The binder covers two neighboring surfaces of a META domain-containing protein from Sedimentitalea sp.: a loop rich in prolines and aromatic rings, and a set of strands bearing mostly polar and charged side chains. It has 67 residues and reaches these surfaces with two helices and the loop between them.

Target sequence: MHPAYFVVVALCLSNCARDETVAAYGGANRVWTLAELDGQRIDTRTTLTFPGKGQISGHGPCNAYTADMPAPYPWFETGRIARTKTACPDLATEERYFEVLSGMTQSEVSGPTLVLRNNSGQELVFIARD

Starting binder: SEEEEDEREARRFLRELVRLARRRGFGNRSALFRGVDVDEMSEDELVEFLYRRYKRRYRRYMRRKRQ

The two are predicted to dock like this:
Amino acid sequence: MHPAYFVVVALCLSNCARDETVAAYGGANRVWTLAELDGQRIDTRTTLTFPGKGQISGHGPCNAYTADMPAPYPWFETGRIARTKTACPDLATEERYFEVLSGMTQSEVSGPTLVLRNNSGQELVFIARD
Amino acid sequence: SEEEEDEREARRFLRELVRLARRRGFGNRSALFRGVDVDEMSEDELVEFLYRRYKRRYRRYMRRKRQ
């Protein structure tokens, strides 16, 4: 009985290159739901994910988005945020979110909590519910 | 020198990060402090530890940004 399984070793379907971003430090494989924007509670569904090395994606209240995120942990930096063009009642809140997100410079993950912060002390607080 | 300025900037960044993590009570739960007993280290000791852990990544990142 010699099985024809020569080798089905899917060694690192993802690249074996080391991911140094916050994704590798607790960010990956979660949907981060925005709970606070600069101290204000957020009721609209706004999300952030780390879908792959050096990338972020998610949804604002109205639109899906993606951006490059090249900074190693504990730094944070976004490239240009690409987004869809749907208008909805919460568009003003969404524009505020993207404005604040684009200025974030540091990241911290503590269990189910992700905090992004900029040099001015503004914060985005996300909670993982998955 | 430019390298000395970069080092001071990185340490300033890390010090602010330590202060924020403590203010939020993230201590030993934070990925930042993995392998460290936060309650038994001073702020200066934590900053130095983090700098040694992250300085190569910081230097590499800064080189990429300057390109």

All structures and binding effects described here are computed, not measured. Each step mutates the current lead, the best design so far.

## Step 1: R57Q

My read on R57Q is that predicted affinity probably stays about the same. In the binder's second helix, Arg57 lies against the target's Glu20 and Pro72 and hydrogen bonds to its Tyr25. Glutamine keeps the packing without the hydrogen bond, which suggests that bond is dispensable. The starting design remains the lead.

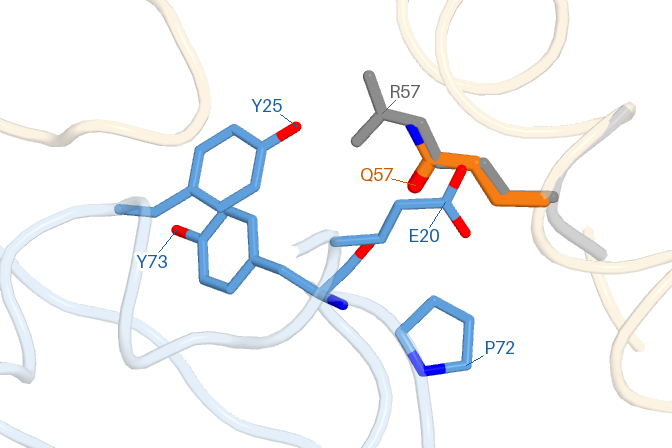
R57Q near target Glu20, Tyr25, Pro72 and Tyr73, with the old side chain gray, the new one orange and target residues blue. Here and below, any dashes link polar atoms that lie close in one sampled model; the text goes by what most predictions agree on, which may be fewer bonds.

## Step 2: E40A/Y54F/R57Q

In the E40A/Y54F/R57Q variant, predicted binding is far stronger than in the current lead. Binder Phe54, in the second helix, keeps tyrosine's contacts with target Tyr73, Pro74 and Trp75 and adds Tyr25. Shedding the hydroxyl may suit this largely nonpolar patch. Binder loop position 40 makes no lasting contact in either form, and Gln57 behaves as before. Y54F is a tempting explanation, but it is never tested alone. All three mutations carry forward.

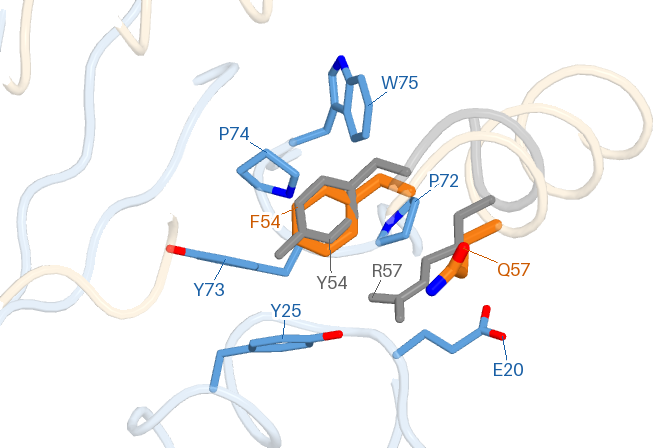
Y54F and R57Q beside target Glu20, Tyr25 and Pro72 through Trp75.

## Step 3: A31G

For the binder carrying A31G, modelled association is strongly disfavored relative to the current lead. Ala31, in the binder's loop, nestles against target Tyr25 and Tyr73 and forms a backbone hydrogen bond with target Val109. Glycine only grazes all three. Losing the methyl group probably removes packing and loosens the backbone, so alanine stays.

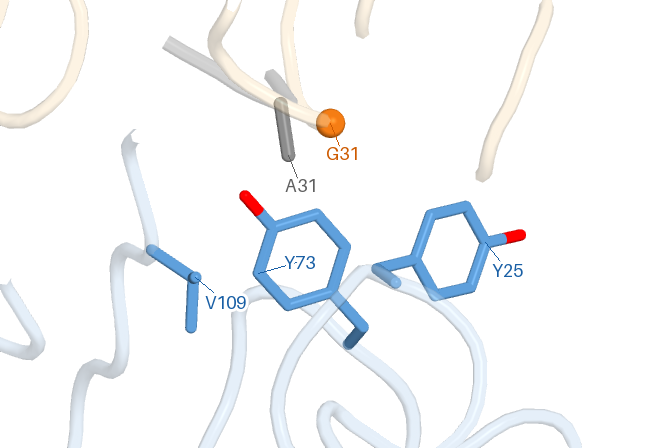
A31G with target Tyr25, Tyr73 and Val109.

## Step 4: E16Q

Under E16Q, predicted affinity hardly moves. In the current lead, Glu16 of the first helix has no persistent target contact, and glutamine merely brushes target Arg117. The charge seems to matter little here, and the mutation is not kept.

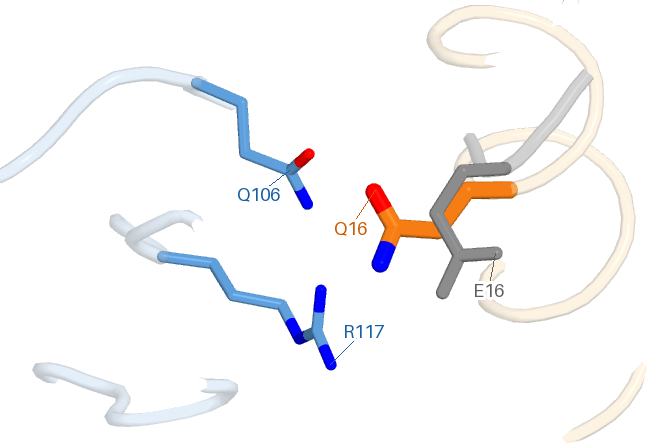
E16Q near target Gln106 and Arg117.

## Step 5: L20Y

What L20Y does to predicted binding is improve it. Leu20, in the binder's first helix, touches only target Arg117. Tyrosine spans target Val115, Arg117 and Glu123 and hydrogen bonds to the glutamate, so a ring with a polar tip plausibly suits this mixed surface. Binder Arg29 also gains a backbone hydrogen bond with target Gly111. This variant becomes the current lead.

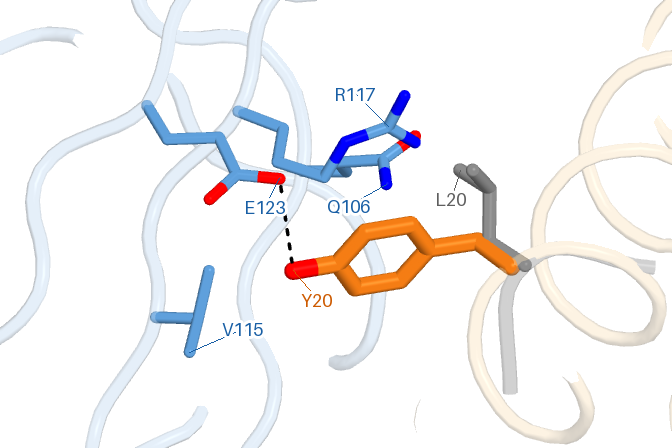
L20Y with target Gln106, Val115, Arg117 and Glu123.

## Step 6: L14F/E16Q

The binder is changed by L14F/E16Q, and what follows is impaired binding in the prediction. Leu14 of the first helix rests on target Pro74 and Trp75, whereas phenylalanine finds no stable contact. Binder Phe54 loses Trp75 too, although Gln16 now hydrogen bonds to target Gln106 and Arg117. Since E16Q was neutral earlier, a poor fit at position 14 is the likelier cause. Neither mutation is kept.

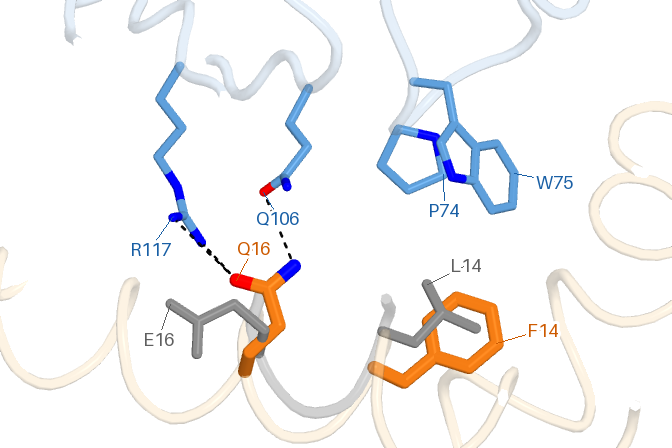
L14F and E16Q with target Pro74, Trp75, Gln106 and Arg117.

## Step 7: E16Q/Y20L/A31P

My read on E16Q/Y20L/A31P is a probable loss in computed affinity. Binder Leu20 gives up tyrosine's contacts with target Val115 and Glu123, and Gln16 makes only glancing contact. Binder Pro31 still meets target Tyr25 but has no backbone NH, and the loop's hydrogen bonds to target Val109, Gly111 and Tyr73 disappear. Either the reversal at position 20 or the proline could contribute. The lead is unchanged.

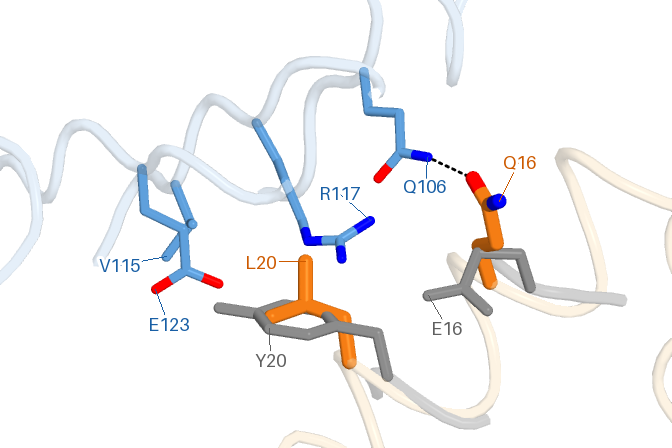
Y20L and E16Q with target Gln106, Val115, Arg117 and Glu123.

## Step 8: A10F/F26H/L32E

In the A10F/F26H/L32E variant, binding is expected to be far weaker than in the current lead. In the binder's loop, Glu32 gives up leucine's packing against target Tyr73 and Pro74 and puts a negative charge near target Glu108. Binder His26 hydrogen bonds to Glu108 but loses phenylalanine's contact with target Val115. Repulsion and lost packing may outweigh binder Phe10's closer contact with target Trp75. The set is dropped.

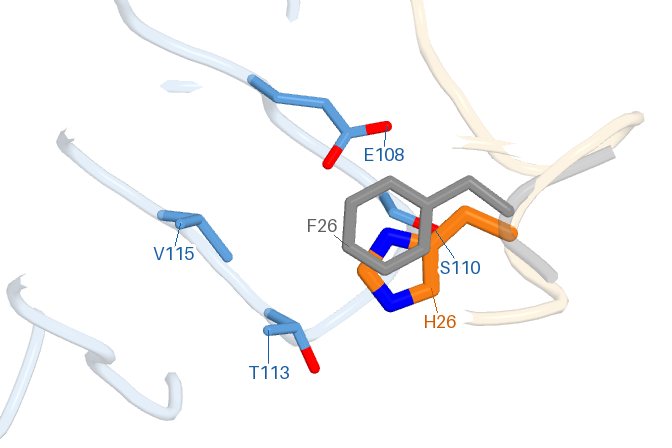
F26H with target Glu108, Ser110, Thr113 and Val115.

## Step 9: F13N/F54I

With F13N/F54I, predicted association is heavily disfavored. Phe13, in the binder's first helix, covers target Pro74, Trp75, Thr105 and Gln106, while asparagine offers only a hydrogen bond to target Asn119. Binder Ile54 retains just Trp75 from the patch its ring occupied. Removing both rings probably leaves the target's loop poorly covered, though their effects cannot be separated. The current lead stands.

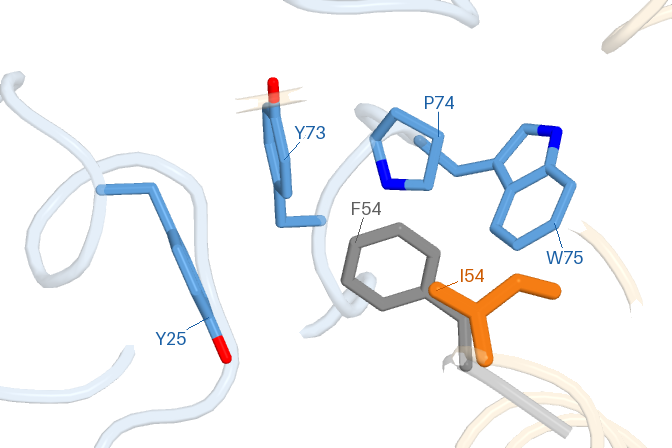
F54I with target Tyr25, Tyr73, Pro74 and Trp75.

## Step 10: F13D/Y20L

Under F13D/Y20L, predicted affinity moves upward. Binder Asp13 stays against target Trp75 and Gln106 and hydrogen bonds to both, as well as to Asn119. Binder Leu20 keeps only target Val115, while binder Arg23 forms a salt bridge with Glu123, tyrosine's former partner on the target.

This becomes the current lead. It differs from the step 2 design only by F13D, so aspartate earns the credit for the gain over that design, probably because its carboxylate accepts hydrogen bonds from the surrounding donors.

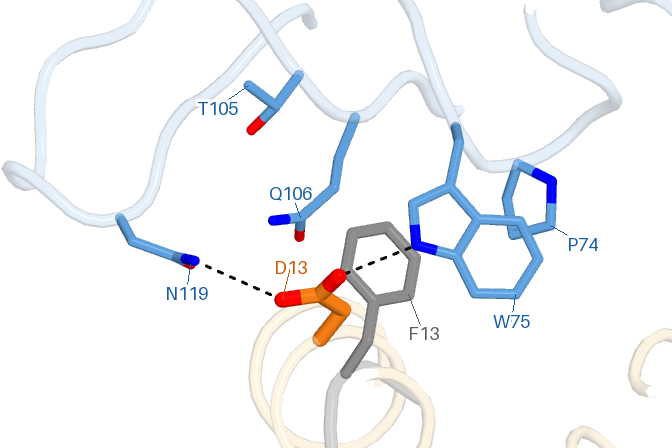
F13D with target Pro74, Trp75, Thr105, Gln106 and Asn119.

## Step 11: L17K

What L17K does to modelled binding is reduce it sharply. Like leucine, lysine reaches from the first helix to target Pro74 and Gln106, and it adds a hydrogen bond to the backbone of target Ser107. However, binder Asp13 loses its bonds to target Gln106 and Asn119. That disruption, perhaps with the cost of partly burying a charge, may explain the drop. Leucine stays.

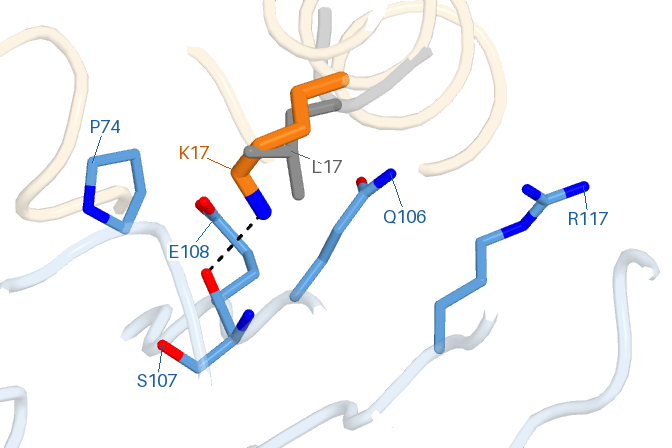
L17K with target Pro74, Gln106 and Ser107.

## Step 12: R24P

The binder is changed by R24P, and a large impairment of binding is predicted. Arg24, near the end of the first helix, forms salt bridges with target Glu36 and Glu123, and proline loses both. Binder Ala31 also lets go of target Tyr25 and Val109, suggesting that proline distorts the helix and the following loop. Arginine is retained.

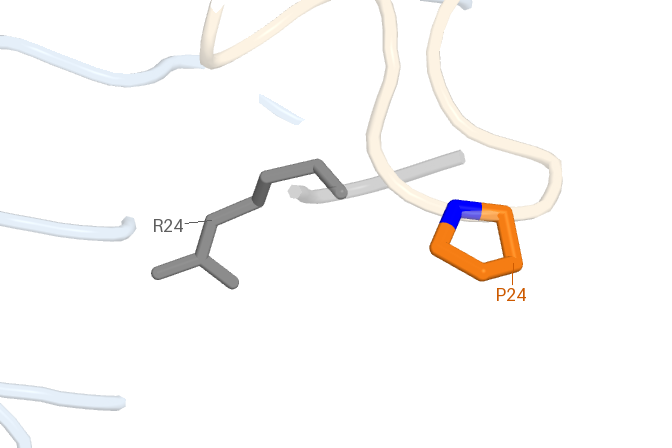
R24P, with the old binder laid onto the new pose and no target residue close enough to draw.

## Step 13: L17R/R24L/L32V

My read on L17R/R24L/L32V is probably a large loss in predicted affinity. Binder Arg17 adds hydrogen bonds and a salt bridge to target Glu108, but Leu24 trades its predecessor's salt bridges for packing on the target's strands. The shorter binder Val32 loses target Pro74 and the backbone bond to target Tyr73. The new contacts apparently fail to compensate, though no single mutation can be blamed. None is kept.

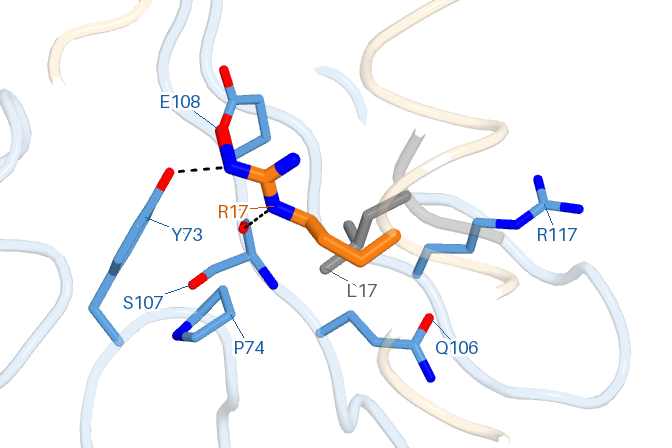
L17R with target Tyr73, Pro74, Gln106, Ser107 and Glu108.

## Step 14: F33H/Y58W/K65Y

In the F33H/Y58W/K65Y variant, computed binding is much weaker than in the current lead. Binder positions 33 and 65 are marginal to the interface before and after, and Trp58 leans on target Trp75 as tyrosine did. Elsewhere, binder Asp13 loses target Asn119, and binder Leu32 loses its packing with target Tyr73. These modest changes do not explain so large a drop. The set is discarded.

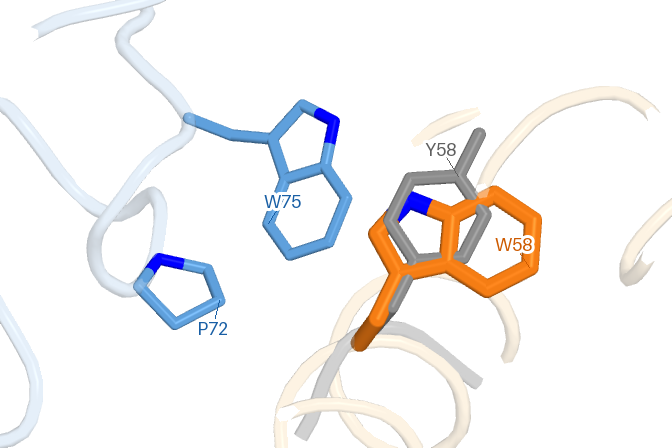
Y58W with target Pro72 and Trp75.

## Step 15: L14Y/A31I

For the binder carrying L14Y/A31I, association is predicted to be strongly disfavored. Binder Ile31 preserves alanine's contacts, while Tyr14 keeps target Trp75 but loses Pro74. Binder Asp13 also stops packing against Trp75. As in step 6, a ring may fit poorly at position 14, although crowding by isoleucine remains possible. The lead holds.

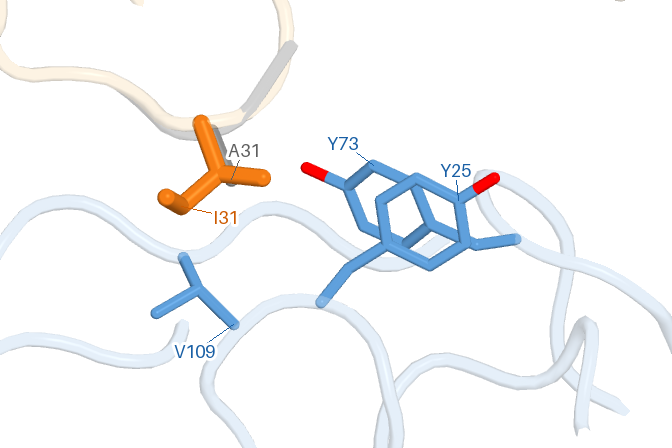
A31I with target Tyr25, Tyr73 and Val109.

## Step 16: L17V/S30N

Under L17V/S30N, expected affinity moves downward. Binder Val17 reaches target Pro74 but no longer Gln106, and Asn30 preserves serine's hydrogen bond to target Glu108. The binder's loop loses its backbone bonds to target Val109 and Tyr73, so one or both mutations may unseat it. Neither carries forward.

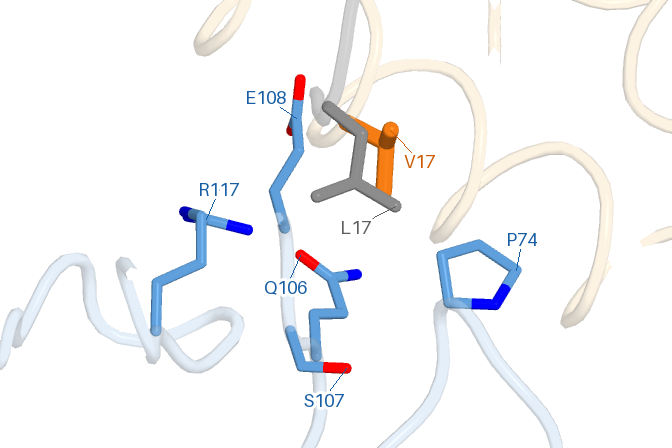
L17V with target Pro74, Gln106 and Glu108.

## Step 17: L32M

What L32M does to predicted binding is essentially nothing. Binder Met32 keeps both the backbone bond and the packing with target Tyr73, and exchanges target Pro74 for Glu108. A nonpolar side chain of similar size seems to serve equally well. The current lead keeps its leucine.

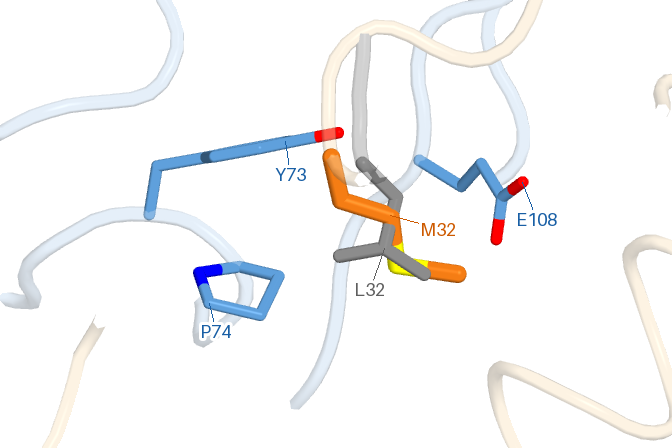
L32M with target Tyr73, Pro74 and Glu108.

## The resulting design

The best design is the step 10 lead, which carries F13D/E40A/Y54F/R57Q. It is predicted to bind far better than the starting binder, and its interface is modelled with confidence.

Final binder: SEEEEDEREARRDLRELVRLARRRGFGNRSALFRGVDVDAMSEDELVEFLYRRFKRQYRRYMRRKRQ

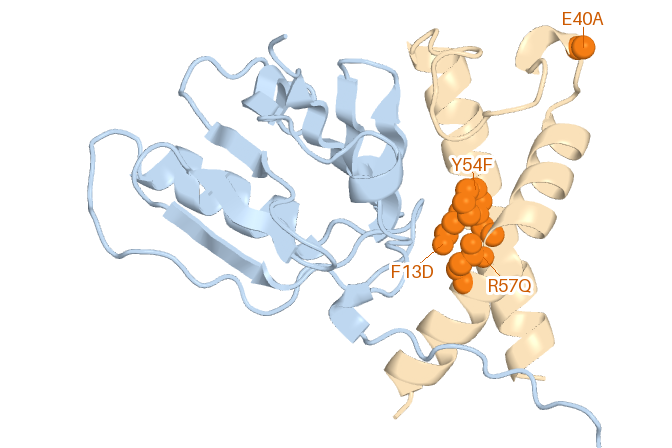
The final complex, with the target pale blue, the binder pale orange and side chains that differ from the start as orange spheres.

## What this target wants

Around the target's Tyr25 and its Tyr73 to Trp75 loop, the predictions favor closely fitted nonpolar side chains on the binder: phenylalanine at 54, leucine at 14 and 17, alanine at 31, and leucine or methionine at 32. The preferences at 14 and 54 rest on combined mutations and are less certain. Favored designs also keep the binder loop's backbone bonds to target Val109 and Tyr73.

Toward the strands, the predictions favor polar partners: binder Asp13 for target Trp75, Gln106 and Asn119, and binder Arg24 for target Glu36 and Glu123. Binder Phe26 covers the surface around target Val115 in every lead. At binder position 20, tyrosine is favored over leucine alongside Phe13 but is untested with Asp13.

The predictions disfavor glycine at binder position 31, lysine at 17 and proline at 24. Combined mutations also caution against aromatic rings at 14 and a negative charge at 32, next to the target's Glu108.